# Fitting a minibinder to a truncated hemoglobin

A phenylalanine on one of the target's helices offers its broad, nonpolar ring to an approaching binder. The target is a group 1 truncated hemoglobin from Catellatospora, and the binder is a helical miniprotein of 94 residues.

Target sequence: MSDSPGATTTATSAYELIGGAPSVREAVDRLYTYLLADEQLREYFDGVDLPRLKGHMAMLLSHVLGGPATYPVEHLGSAHARLSVSPAHYERVVQYAAGVLFELHVPMDIILNVGQVLASVQPLIVRPAAA

Starting binder: MSKKRKREILNDEDTKKFEKEIEKALEKVEKIKDEEEKYELLIKELLKRAEGASDDLIERMFMMVFMRFGLKALKEFGKSPEMRRLFDRVARRR

Modelled complex:
Amino acid sequence: MSDSPGATTTATSAYELIGGAPSVREAVDRLYTYLLADEQLREYFDGVDLPRLKGHMAMLLSHVLGGPATYPVEHLGSAHARLSVSPAHYERVVQYAAGVLFELHVPMDIILNVGQVLASVQPLIVRPAAA
Amino acid sequence: MSKKRKREILNDEDTKKFEKEIEKALEKVEKIKDEEEKYELLIKELLKRAEGASDDLIERMFMMVFMRFGLKALKEFGKSPEMRRLFDRVARRR
Repeated sequence: MSDSPGATTTATSAYELIGGAPSVREAVDRLYTYLLADEQLREYFDGVDLPRLKGHMAMLLSHVLGGPATYPVEHLGSAHARLSVSPAHYERVVQYAAGVLFELHVPMDIILNVGQVLASVQPLIVRPAAA
Repeated sequence: MSKKRKREILNDEDTKKFEKEIEKALEKVEKIKDEEEKYELLIKELLKRAEGASDDLIERMFMMVFMRFGLKALKEFGKSPEMRRLFDRVARRR
């Protein structure tokens, strides 16, 4: 890994910059800890295979950060199909995710990129009323 | 140990005062209907209150903003060189 250009850190090393797989796991663990503690959100997870959801989120985050995982976004829909998350509650989840990344000292541009990806997959997770 | 707890209680009071000042600023900003004016005021208010504040308080300020305004605020901060420098300073505090 070259030390000189910042492009290396933005293109291929974001995953490594935050600490790789252990840091991704910590981020996901913190995220779901916050989600389960939130009275408006926690009931979405009643009876849900939480380890499976966390696994999907870890793979997605690893992919977005430039890590070794590839994650087909269509798997997000099937993994979350039974949650029926409202658009407002999904936005709250994204806010928690950004806060977790900030707590882990993730640089601004990386947090923004993750947030943009999470916003782009919202239609796969949230089933908005067409009306 | 009791002296350490007394210092921590006083720091908590300073933190609560700072948080109340930030909360008031965020409430004022939220009432602005024009999105461009809203985020211009937000940045101005946060930079003013960050002057002289410790890095710990500035980190808490950013967390409060994320929970209130989400990524839209962060995107607007990226357009402000001053706010980006402040954010990066806190982020490099390892």

None of these binders has been made or assayed, so every structure and binding effect is a prediction.

That phenylalanine is the target's F102. Each candidate below makes one or more swaps in the template, meaning the best binder so far, and its swaps carry forward only if it becomes the new template.

## 1. N11->S

The binder's N11 sits in a loop and has no lasting contact with the target. What is your best estimate: does N11->S strengthen, weaken or preserve binding?

It preserves it, by this estimate. Serine stays clear of the target too. Elsewhere the binder's R94 settles against the target's H105, with no evident benefit, and the template stands.

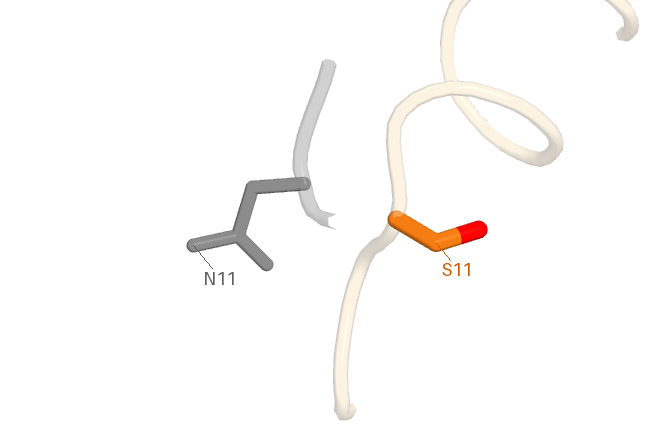
N11->S, with no target residue near enough to draw; close-ups show the old side chain in gray, the new one in orange and target residues in blue. Only one of the repeated predictions is pictured each time, with dashes for its possible hydrogen bonds; some don't hold up in repeat predictions, and the text doesn't count them.

## 2. F87->I

In binder helix 5, F87 rests against the target's F102 and M108. What happens to binding with F87->I?

It likely goes down. This candidate cannot be placed reliably on the target, so there are no new contacts to read. Perhaps a short, branched side chain cannot span the surface that the ring covers.

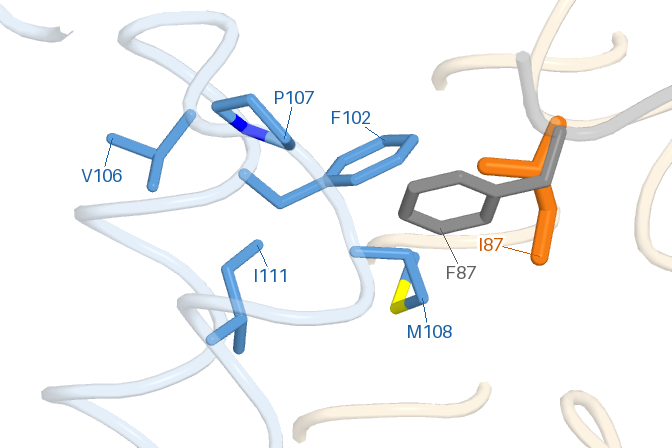
F87->I beside the target's F102, P107, M108 and I111.

## 3. M67->F, L71->F and L74->V

M67 in binder helix 3 touches the target's Y96. In helix 4, L71 meets the target's V94, A98 and G115, while L74 meets its M108, I111 and L112. Would M67->F, L71->F and L74->V make a stronger or a weaker binder?

Stronger, the prediction suggests, and all three swaps enter the template. F67 lies against the target's Y34, Y96 and G99. F71 keeps the leucine's partners and adds A97, L101, I111, V114 and L118, while V74 retains I111 and L112. The binder's R68 also gains a backbone hydrogen bond with the target's Q95.

The target's small A98 and G115 plausibly leave a hollow that a ring fills well, though this candidate alone cannot divide the credit.

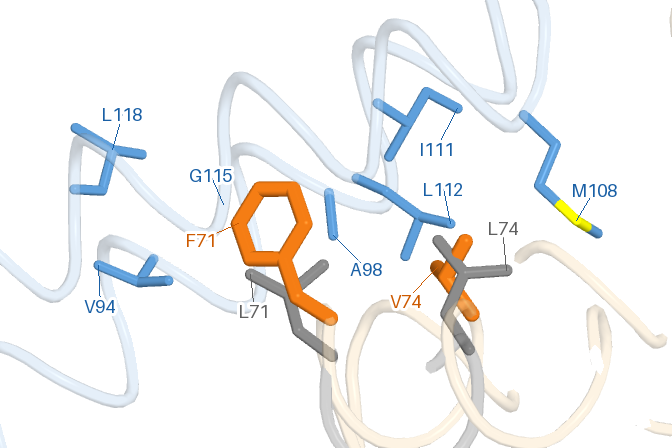
L71->F and L74->V beside the target's V94, A98, I111, L112 and G115.

## 4. M63->R

In the template, M63 of helix 3 leans on the target's F102 and E103. Would you estimate that M63->R strengthens, weakens or preserves binding?

It strengthens it, by this estimate, and R63 joins the template. Arginine keeps both contacts while adding a salt bridge to the target's E103 and a hydrogen bond to its Y34. Its long stem probably stands in for methionine, and its positive tip suits these polar neighbors.

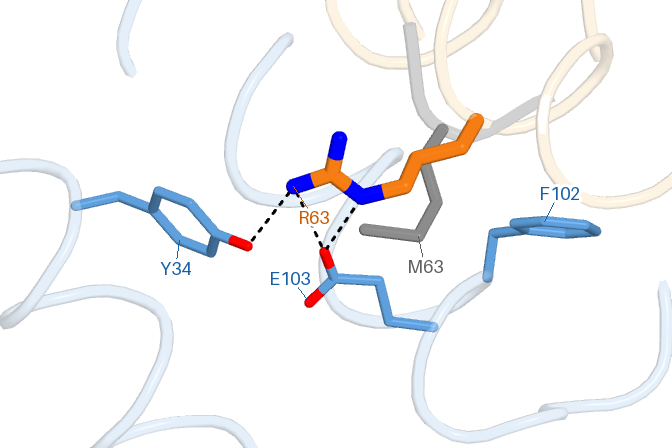
M63->R beside the target's Y34, F102 and E103.

## 5. F66->L, F71->Y and K75->W

The binder's F66, in helix 3, touches the target's F102. In helix 4, F71 fills the hollow and K75 grazes the target's L112. What happens to binding with F66->L, F71->Y and K75->W?

It likely drops. L66 still meets F102, and W75 rests on L112. Y71 forms hydrogen bonds to the target's backbone at I111 and G115 but loses A97, L101, V114 and L118. The hydroxyl may keep the ring from seating fully, although the other swaps could share the blame.

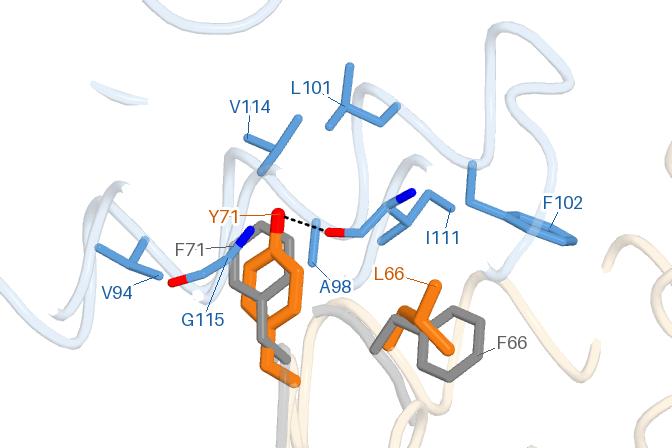
F71->Y and F66->L beside the target's A98, F102, I111 and G115.

## 6. F62->Y, F67->R and R94->S

In binder helix 3, F62 touches the target's F102, and F67 covers its Y34, Y96, G99 and E103. The binder's last residue, R94, rests on the target's H105. Would F62->Y, F67->R and R94->S give a stronger or a weaker candidate?

Much weaker, according to the prediction. Y62 keeps its partner, but S94 only brushes H105, and R67 trades the ring's packing for a backbone hydrogen bond with the target's Q95. The binder's R63 also loses its bond to Y34. Uncovering the patch beneath F67 is one plausible cause.

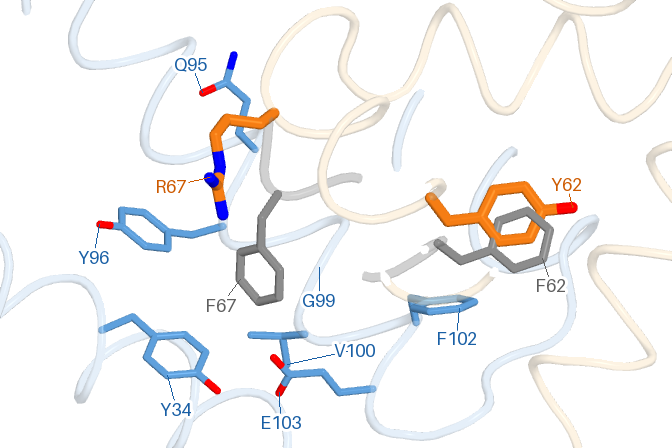
F67->R and F62->Y beside the target's Y34, Q95, Y96 and F102.

## 7. R68->E

R68, in binder helix 3, makes a backbone hydrogen bond with the target's Q95. By your estimate, does R68->E strengthen, weaken or preserve binding?

It weakens it, by this estimate. The hydrogen bond survives, so the contacts do not explain the loss. Reversing the charge might matter at longer range.

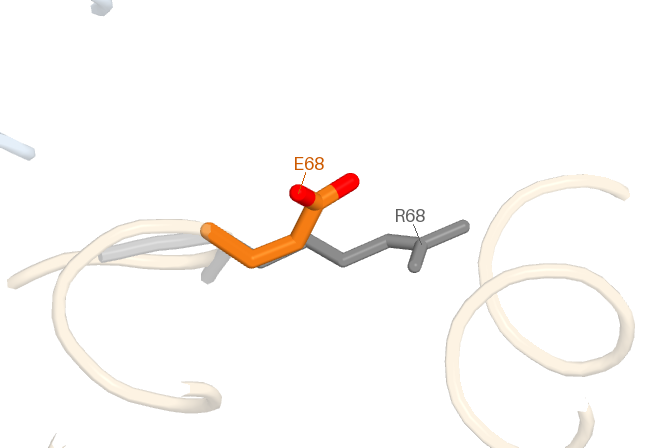
R68->E, with no target residue near enough to draw.

## 8. E59->H, R68->E and F71->M

E59 in binder helix 3 touches the target's F102, R68 bonds with its Q95, and F71 occupies the hollow. What becomes of binding with E59->H, R68->E and F71->M?

It likely falls sharply. H59 and E68 keep those contacts, but M71 reaches only the target's A98, I111 and G115. A slim, flexible chain probably fills the hollow poorly, adding to the cost already seen for R68->E.

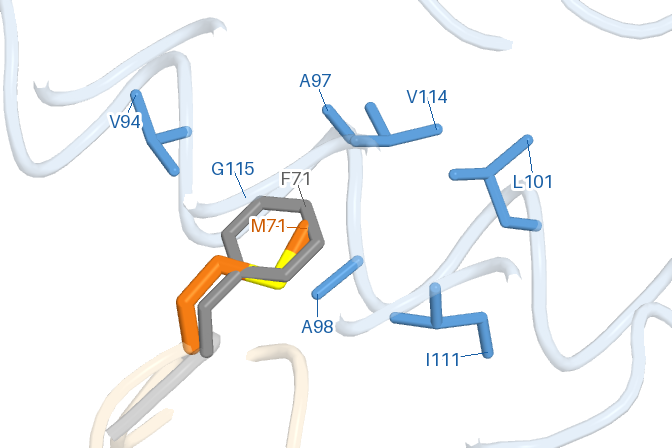
F71->M beside the target's V94, A98, I111 and G115.

## 9. E59->I, F66->M and F87->Q

The binder's E59, F66 and F87 all border the target's F102, and F87 also meets its P107 and M108. Would E59->I, F66->M and F87->Q make the binder stronger or weaker?

Far weaker, as modelled. I59 has no lasting contact, M66 touches the target's G99 and F102, and Q87 loses P107. The binder's R63 also lets go of the target's Y34 and F102. A polar amide may suit this greasy surface badly, in keeping with candidate 2's hint that the ring at 87 matters, but no swap is isolated here.

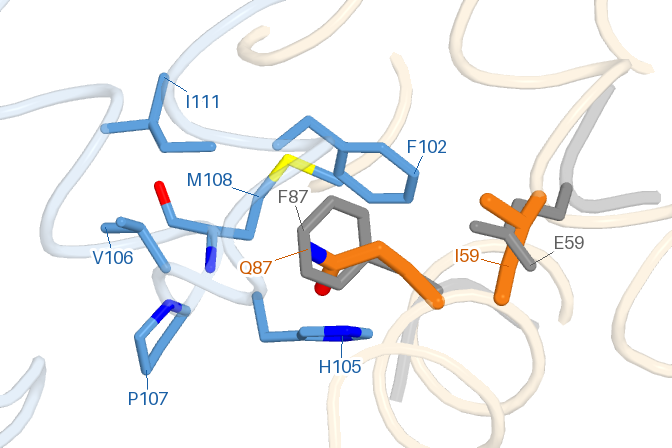
F87->Q and E59->I beside the target's F102, P107 and M108.

## 10. F71->T

The binder's F71 reaches across the hollow to the target's L101, V114 and L118. Do you expect F71->T to strengthen, weaken or preserve binding?

It weakens it greatly, by this estimate. Threonine touches only the target's G115, and binder helix 5 loses some packing against the target's F102 and M108. Such a small, partly polar side chain presumably leaves the hollow mostly empty.

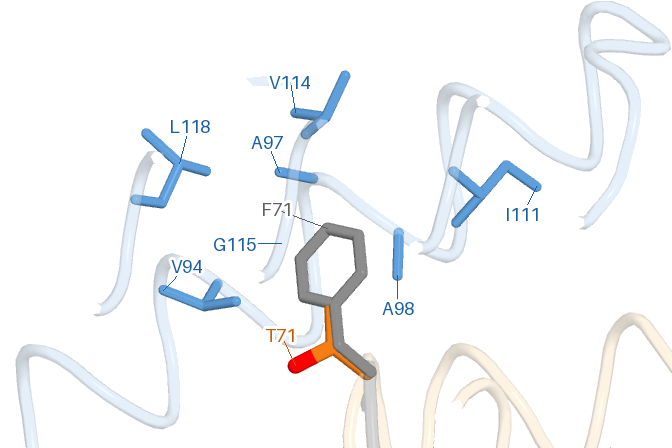
F71->T beside the target's A98, V114, G115 and L118.

## 11. V90->I

V90, in binder helix 5, lies against the target's F102. What happens to binding with V90->I?

It likely stays put, and the template keeps valine. Isoleucine holds the same contact and adds a backbone hydrogen bond with the target's H105. There seems to be room for the extra carbon, but a new contact need not bring a gain.

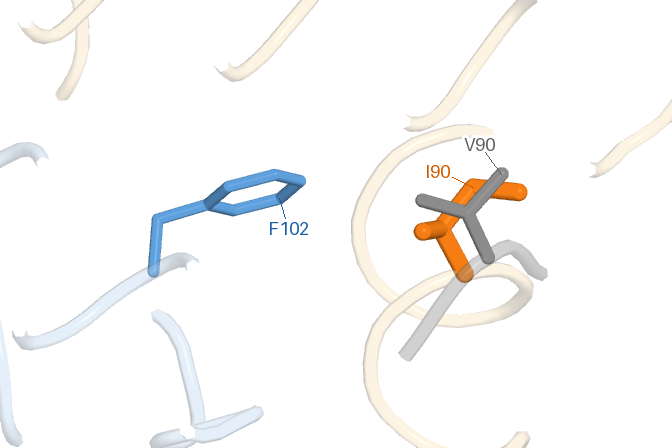
V90->I beside the target's F102.

## 12. F71->L

The binder's F71 nestles between the target helices that carry A98 and G115. Would F71->L, which restores the starting residue, give a stronger or a weaker candidate?

Much weaker, the prediction suggests. Leucine touches just the target's V94, L112 and G115. Undoing this swap alone supports a major role for F71 in candidate 3, and implies that the hollow needs a particular size and shape as well as a nonpolar occupant.

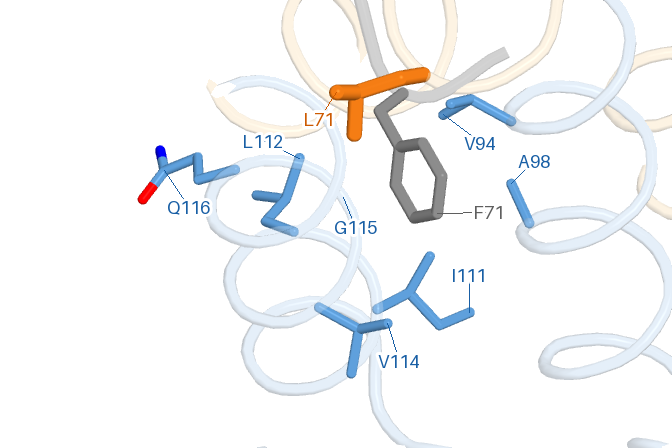
F71->L beside the target's V94, A98, L112 and G115.

## 13. E8->A and A91->V

The binder's E8 lies in a loop without a regular target partner, and A91 in helix 5 just grazes the target's H105. What is your estimate for E8->A with A91->V: is binding strengthened, weakened or preserved?

Strengthened, by this estimate, and both swaps pass into the template. V91 presses against the target's F102 and H105, and the binder's E59 gains a hydrogen bond to that histidine. A8 stays out of contact. Valine filling a gap is the simplest reading, though an indirect effect of A8 remains possible.

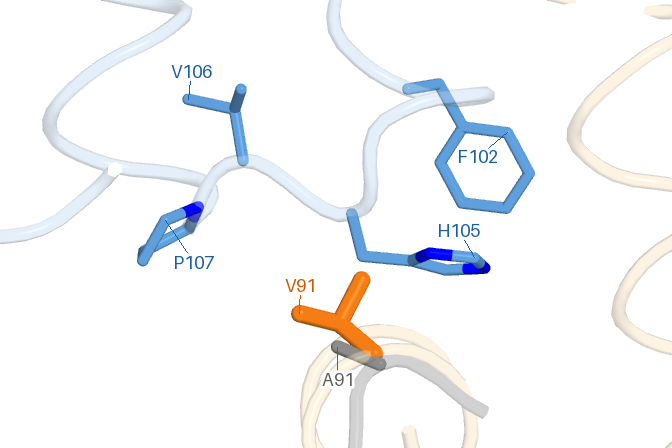
A91->V beside the target's F102, H105, V106 and P107.

## 14. F67->V

The binder's F67 now covers the target's Y34, Y96, G99, V100 and E103. Where does binding go with F67->V?

It likely goes far down. Valine merely skims the target's Q95, Y96 and G99. Because glycine has no side chain, the surface at G99 is probably recessed, and valine seems too short to reach in.

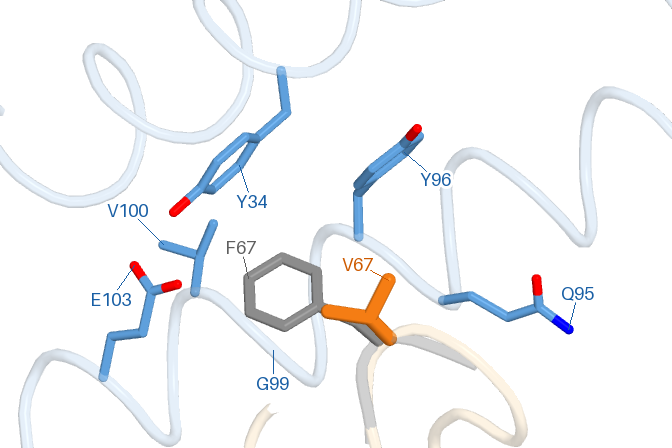
F67->V beside the target's Y34, Y96, G99 and V100.

## 15. F67->W, F71->W and R94->Q

The binder's F67 and F71 sit over the target's G99 and G115 respectively, while R94 both touches and hydrogen-bonds to the target's H105. Would F67->W, F71->W and R94->Q yield a stronger or a weaker binder?

Far weaker, as computed. W67 packs only against the target's Y96, with a backbone bond to Q95. W71 picks up the target's L112 and Q116 but loses much of the hollow. Q94 touches H105 without the hydrogen bond, and the binder's E59 and R63 lose their hydrogen bonds too. Tryptophan may be too bulky for either recess, though the effects cannot be separated.

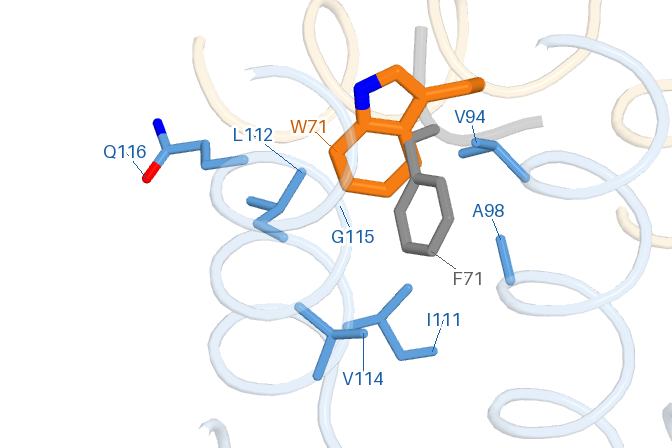
F71->W beside the target's V94, I111, L112, G115 and Q116.

## 16. R63->F, F67->G and F71->P

The binder's R63 links to the target's Y34 and E103, F67 covers the neighboring patch, and F71 fills the hollow. What happens to binding with R63->F, F67->G and F71->P?

It likely drops steeply. No dependable arrangement of the complex emerges, so any explanation rests on chemistry. The swaps remove a positive charge and both seated rings, and glycine and proline can also destabilize helices.

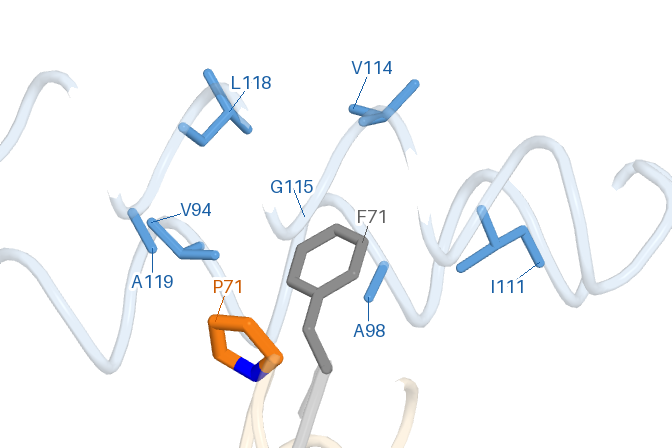
F71->P beside the target's V94, A98, G115 and L118.

## 17. F66->S, F67->D and R94->H

The binder's F66 touches the target's F102, F67 covers the patch around its G99, and R94 bonds to its H105. Is a candidate with F66->S, F67->D and R94->H stronger or weaker?

Much weaker, by prediction. S66 makes a backbone hydrogen bond with the target's Q95, which D67 hardly reaches, and H94 still rests on H105. The binder's E59, R63 and R68 all lose hydrogen bonds. Replacing adjacent rings with small polar groups probably strips away packing and shifts helix 3.

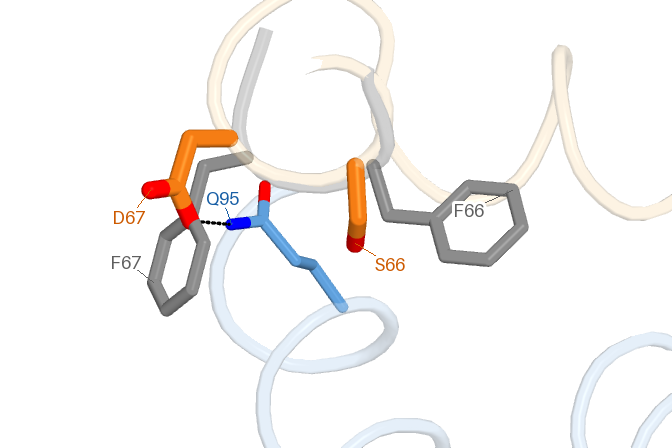
F67->D and F66->S near the target's Q95, with the old binder laid onto the new pose.

## 18. F62->Y

The binder's F62 flanks the target's F102. Would you estimate that F62->Y alone strengthens, weakens or preserves binding?

It preserves it, by this estimate, and the template keeps F62. Tyrosine makes the same contact, apparently with room for its hydroxyl. This suggests that the loss in candidate 6 comes from the other swaps.

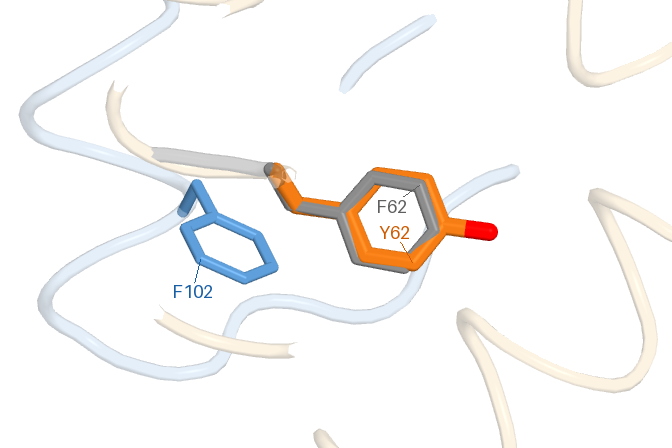
F62->Y beside the target's F102.

## The resulting binder

The best design is candidate 13, which carries E8->A, M63->R, M67->F, L71->F, L74->V and A91->V. It is predicted to bind far better than the starting binder, and its interface is modelled with confidence.

Final binder: MSKKRKRAILNDEDTKKFEKEIEKALEKVEKIKDEEEKYELLIKELLKRAEGASDDLIERMFRMVFFRFGFKAVKEFGKSPEMRRLFDRVVRRR

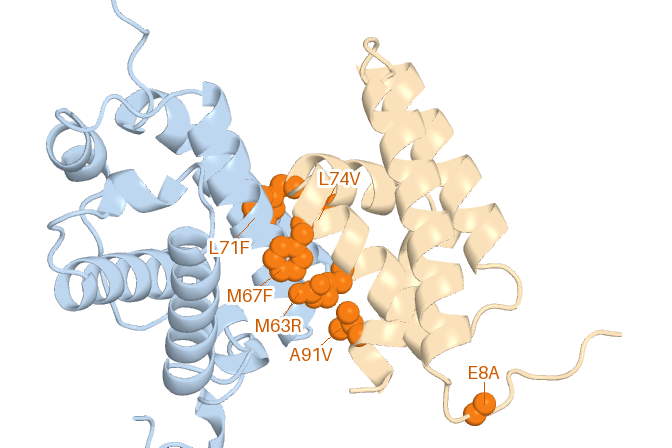
The whole final complex, with the target in pale blue, the binder in pale orange and the side chains that differ from the start as orange spheres.

## What this target wants

Above all, the predictions favor phenylalanine at binder positions 71 and 67. F71 fills the hollow around the target's A98 and G115, and F67 covers its G99 beside Y34 and Y96. Leucine or threonine at 71, or valine at 67, is enough to cause a large predicted loss. The other replacements for these rings, including tyrosine at 71 and tryptophan at both, also appear in poorer candidates, though always alongside further swaps.

Around the target's F102, the predictions favor a largely nonpolar collar made of the binder's F62, F66, F87, V90 and V91. The ring at 87 looks worth keeping, whereas 62 tolerates tyrosine and 90 tolerates isoleucine. The valines at 74 and 91 belong to improved candidates, but neither is tested alone.

At the polar edge, the predictions favor arginine at binder position 63, facing the target's E103 and Y34, and arginine over glutamate at 68. The final model also links the binder's E59 and R94 to the target's H105, and its R84 to the target's D109, although their separate worth is unknown. Avoid shrinking the rings at 67, 71 and 87 or making them polar, even when a new hydrogen bond appears in exchange.